User: The starting design is a 75-residue minibinder against bacterial General stress protein 18. How does it sit on its target?

Target: MNTIGILLEDYFDEREVIYPYYRVQEAGFSPLVIGPRPGSFHGKTPFTFEAKVAAEAVRAGDLAGLIVPGGFAPDRMRRHKAMTRLIAEIDARKKPLGAICHAGWALISAGVVKGRRLTGFSSIREDLENAGAIYLDERVVVEGHLVTAQHADDLPAFMQAFLARFD

Starting design: NRFADESPAELKRLFARETVEGKFAVVEGFAAQDQLPNALAYAMLLQSELPNGSPDNFRADRLMRRVYARIDAQQ

Advisor: Binder helix 4 makes most of the contacts. Its D61, M64, R65, Y68 and I71 cover a surface that includes target F121, F72 and Y11, while its D72 forms salt bridges with target R76 and R79. From helix 3, L40 meets target Y11 and M44 meets target K44, and loop residue N52 rests against target H151. All structures and effects described here are model predictions, untested by experiment.

User: What happens in the first round, with binder substitutions N52Q and Y68F?

Advisor: The modelled interface deteriorates sharply. Originally, N52 contacts target H151, while Y68 lies against target Y11, F72 and D75 and hydrogen-bonds to D75. Phenylalanine cannot make that bond, but the variant has no reliable placement, and neither substitution can be blamed alone.

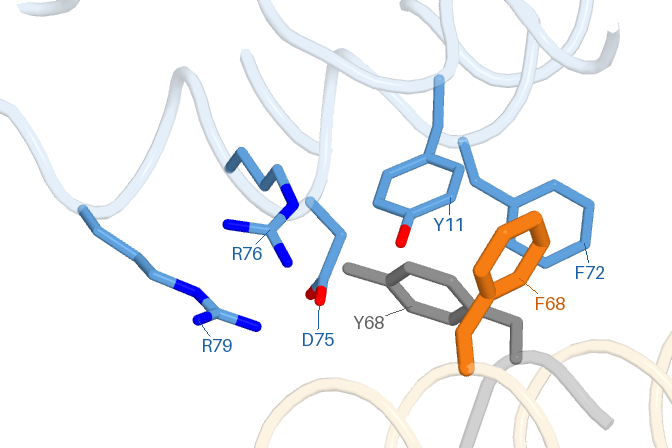
Y68F is shown near target Y11, F72, D75 and R76, with the old side chain gray, the new one orange and target residues blue. Throughout, dashed lines are the polar contacts of just the one model drawn; the text goes by what most predictions agree on, which may be fewer bonds.

User: What about M44Y on the starting design?

Advisor: Predicted affinity is much higher, and this becomes the working design. Methionine reaches only target K44, whereas tyrosine spreads across target D13, E14, R15, K44 and T45, hydrogen-bonding to D13 and R15. The broad ring probably covers this patch better than a thin, flexible chain.

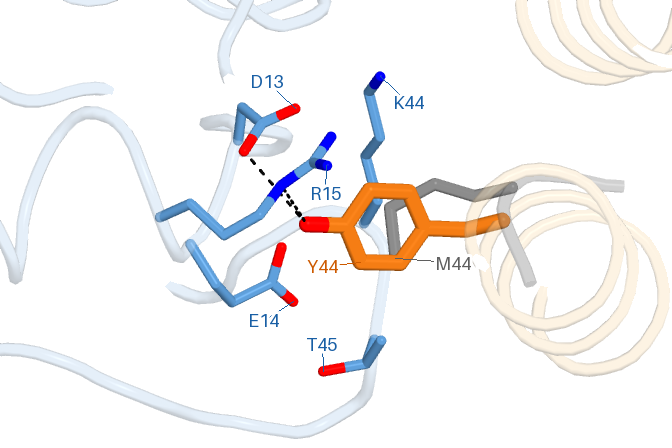
M44Y is shown with target D13, E14, R15, K44 and T45.

User: And adding Y68F by itself?

Advisor: It is predicted to impair binding severely, so Y68 stays. Its hydroxyl bonds to target D75 and R76 in the working design, and without it the binder cannot be placed with confidence. Those bonds may anchor helix 4.

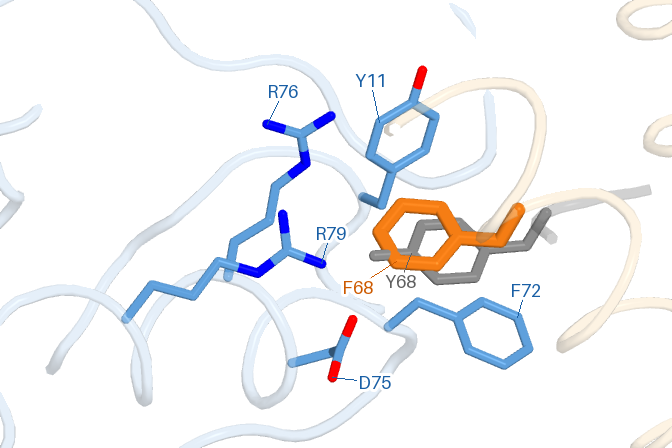
Y68F is shown beside target Y11, F72, D75, R76 and R79.

User: How does M64F fare?

Advisor: It is expected to hurt greatly and is dropped. M64 nestles against target F72. A rigid ring may fit poorly there, though the variant's position is too uncertain to show the cause.

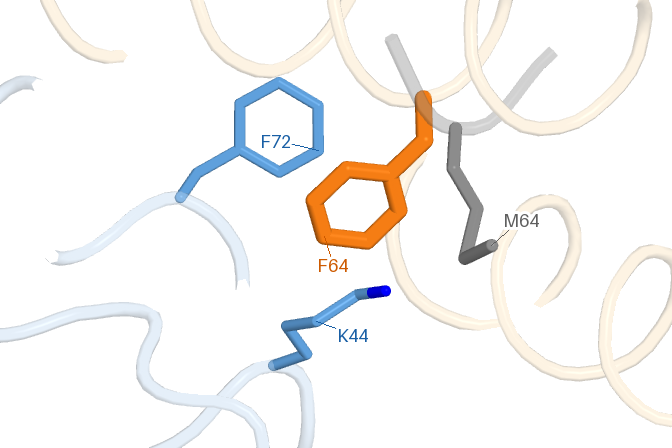
M64F is shown with target K44 and F72.

User: What does S48V do?

Advisor: The modelled interface improves, and V48 is kept. Serine at this helix 3 position has no consistent target contact, and valine only grazes target R15. That hardly explains the gain, although a little added nonpolar surface might contribute.

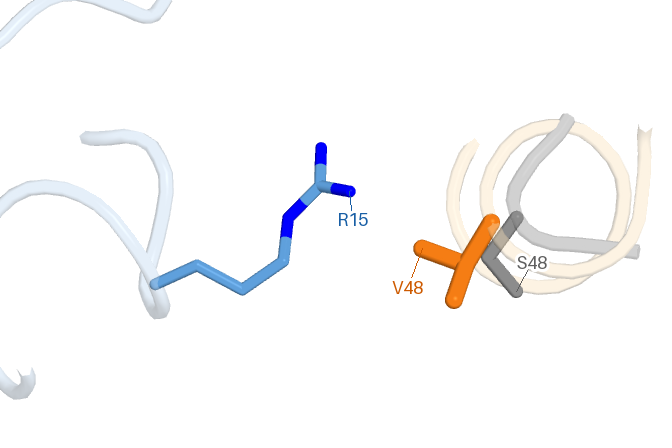
S48V is shown next to target R15.

User: What if L40F and A41G come together?

Advisor: Predicted affinity is much lower, so neither is kept. On helix 3, F40 retains leucine's contacts with target Y11 and K44 and adds F72, while G41 loses alanine's contact with target T45. Binder R65 gains a salt bridge to target D127, but binder Y44 loses target D13 and E14. The larger ring may displace its neighbours, or glycine may loosen the helix.

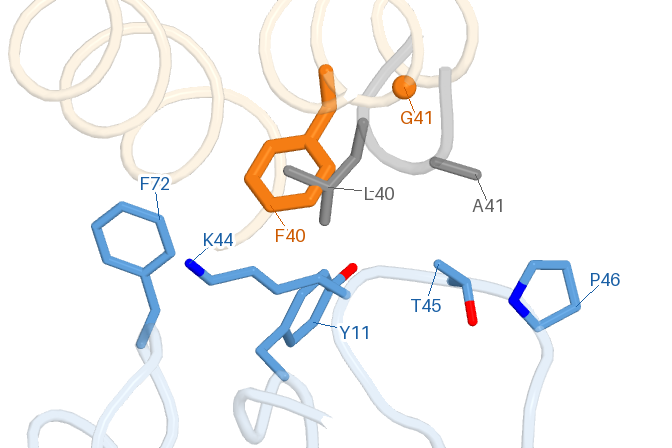
L40F and A41G are shown with target Y11, K44, T45, P46 and F72.

User: How about Y44F?

Advisor: Predicted affinity is essentially unchanged, and Y44 stays. Phenylalanine still covers target D13, R15, K44 and T45, though the hydrogen bonds and E14 contact disappear, and binder L40 loses target K44. This suggests that the ring supplies most of tyrosine's benefit.

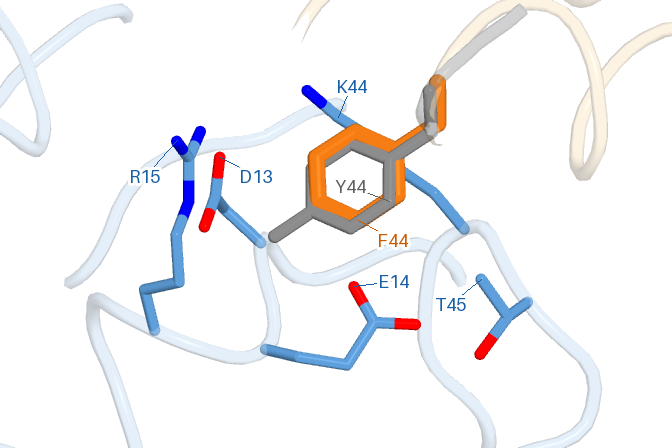
Y44F is shown with target D13, E14, R15, K44 and T45.

User: What comes of pairing V48K with N52D?

Advisor: The pair is expected to reduce affinity and is set aside. K48 contacts target R15 more fully than valine does, bringing positive charges together. D52 remains against target H151 but loses asparagine's hydrogen bond to it and sits near negatively charged target D153. Either repulsion could be responsible.

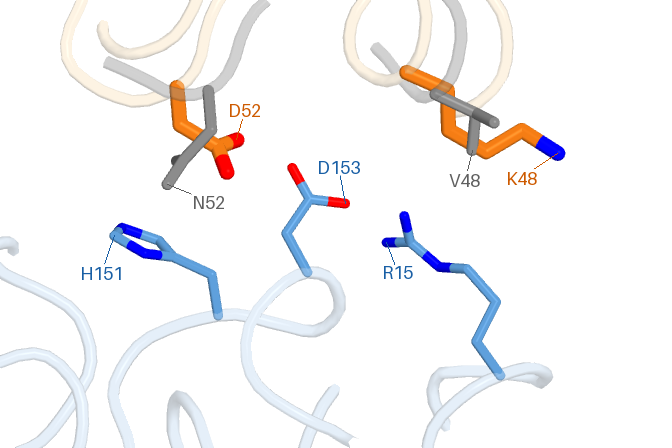
V48K and N52D are shown with target R15, H151 and D153.

User: And N52Y with N57F?

Advisor: These are expected to enhance affinity, and both join the working design. Y52 gives up the hydrogen bond to target H151 for one to Q150, and lies against target F121, R139 and H151. On helix 4, N57 only brushes target H151, whereas F57 engages both H151 and F121. The rings plausibly bury more of this partly aromatic patch, but their separate contributions are unknown.

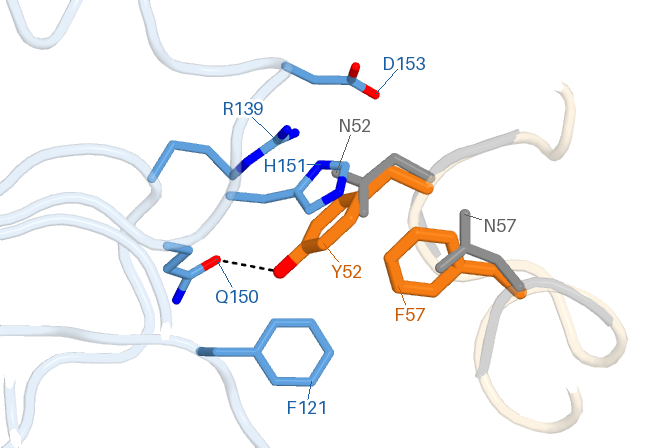
N52Y and N57F are shown with target F121, R139, Q150 and H151.

User: What does Y44F do in this new background?

Advisor: The modelled interface holds about level, so Y44 remains. Again the hydrogen bonds to target D13 and R15 go, as do the contacts with target E14 and between binder L40 and target K44. The ring's remaining contacts appear sufficient.

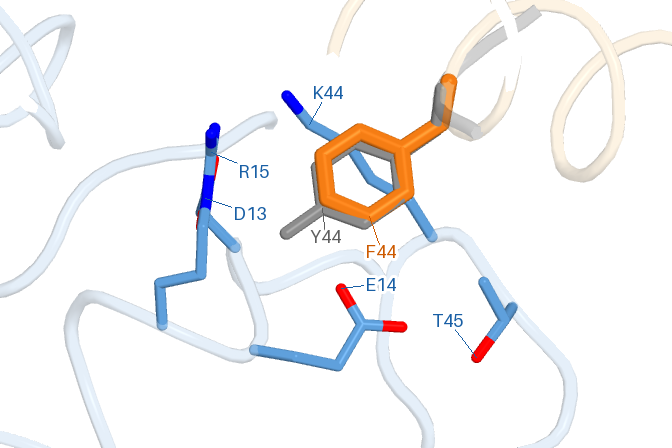
Y44F is shown against target D13, E14, R15, K44 and T45.

User: What about D5G?

Advisor: It is expected to make little difference and is not adopted. Neither residue at this binder loop position makes lasting contact with the target, which probably explains the tolerance.

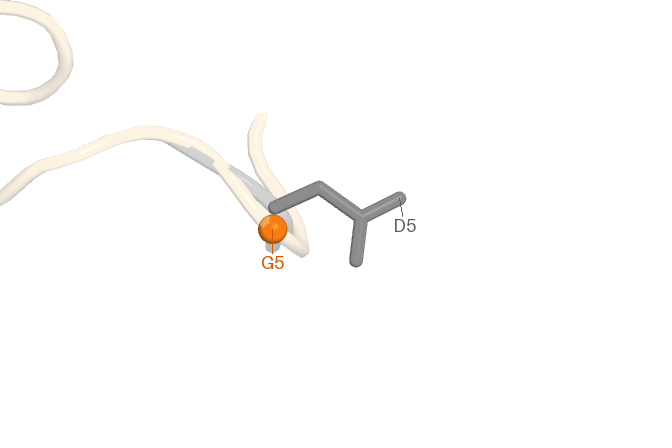
D5G is shown with no target residue close enough to draw.

User: How does M64W turn out?

Advisor: The modelled interface deteriorates greatly, and M64 stays. Tryptophan keeps target F72 and adds Y11 and K44, but binder L40, A41 and Y44 lose target K44, T45 and R15, respectively. Together with M64F, this suggests that a bulky ring here disturbs the surrounding fit.

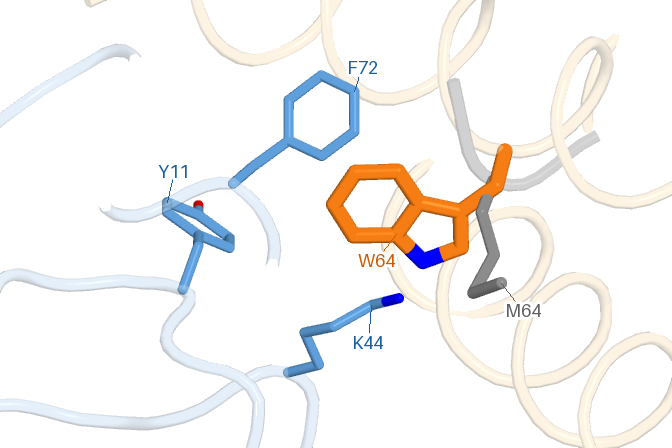
M64W is shown with target Y11, K44 and F72.

User: And Y68F on the current working design?

Advisor: Predicted affinity is again far lower, so Y68 is retained. F68 still meets target Y11 and F72 but loses target D75 and the hydrogen bond to R76. Binder D72 also loses its salt bridge to target R76, suggesting that the hydroxyl organizes a wider polar network.

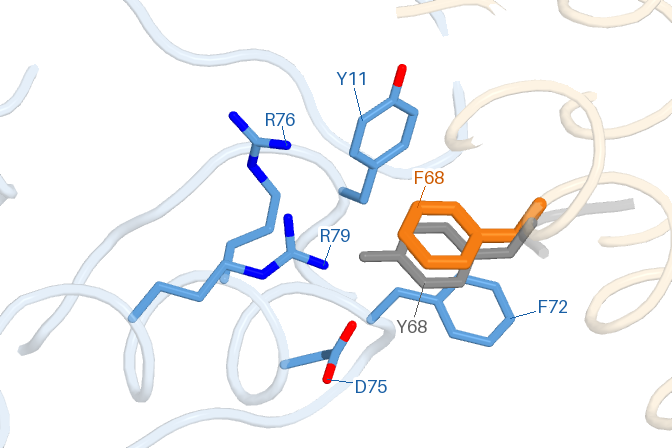
Y68F is shown among target Y11, F72, D75, R76 and R79.

User: What is the effect of Y52R?

Advisor: Predicted affinity is about the same, and Y52 stays. Arginine keeps the hydrogen bond to target Q150 and gains a salt bridge to target D154, but loses target F121 and H151 and puts positive charge against target R139. These changes may cancel.

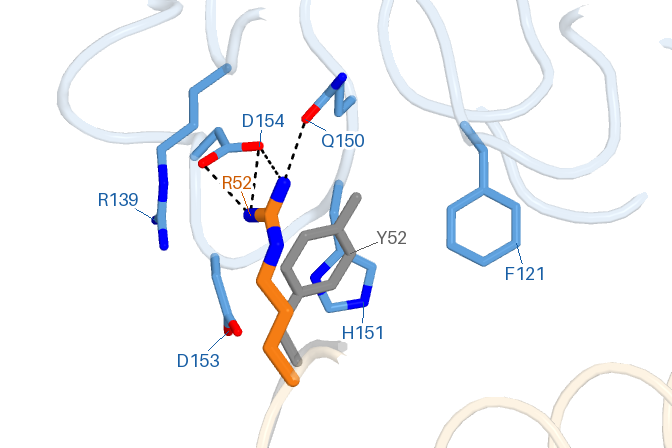
Y52R is shown with target F121, R139, Q150, H151 and D154.

User: What about A41G alone?

Advisor: The modelled interface is comparable, and A41 is kept. Alanine's contact with target T45 gives way to glancing contacts with target K44 and T45. This points toward L40F as the problem in the earlier pair, although the background differs and L40F is never tried alone.

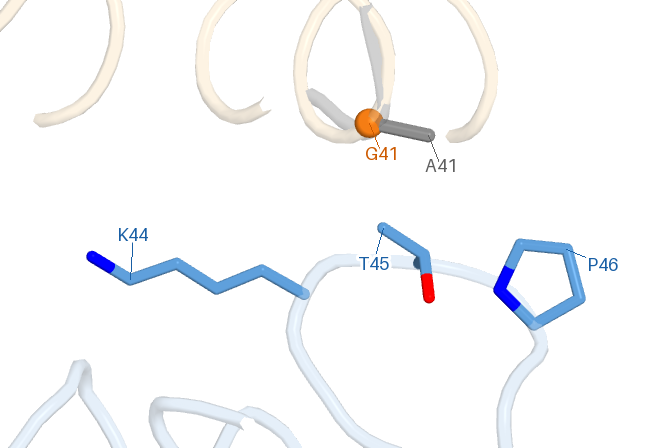
A41G is shown near target K44, T45 and P46.

User: Which design is best overall?

Advisor: The working design carrying M44Y, S48V, N52Y and N57F. Its interface is confidently modelled, and its predicted affinity is much higher than the starting design's.

Final design: NRFADESPAELKRLFARETVEGKFAVVEGFAAQDQLPNALAYAYLLQVELPYGSPDFFRADRLMRRVYARIDAQQ

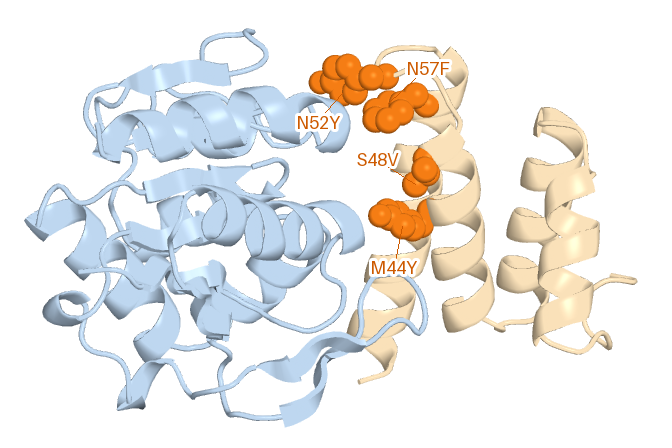
The final complex is shown with the target pale blue, the binder pale orange and side chains that differ from the start as orange spheres.

User: What does this target want from a binder?

Advisor: The predictions favor tyrosine at binder position 68, with its ring against target Y11 and F72 and its hydroxyl bonded to target D75 and R76, beside the salt bridges from binder D72. Position 44 benefits from a ring over target R15, K44 and T45, but there the hydroxyl is optional. Valine is preferred to serine at 48, and the Y52 and F57 pair suits the patch around target F121 and H151, with arginine also tolerated at 52.

They also favor keeping flexible methionine at 64 and, less certainly, leucine at 40. The changes to avoid are removing the Y68 hydroxyl, putting a bulky ring at 64 and, probably, placing like charges beside target R15 and D153.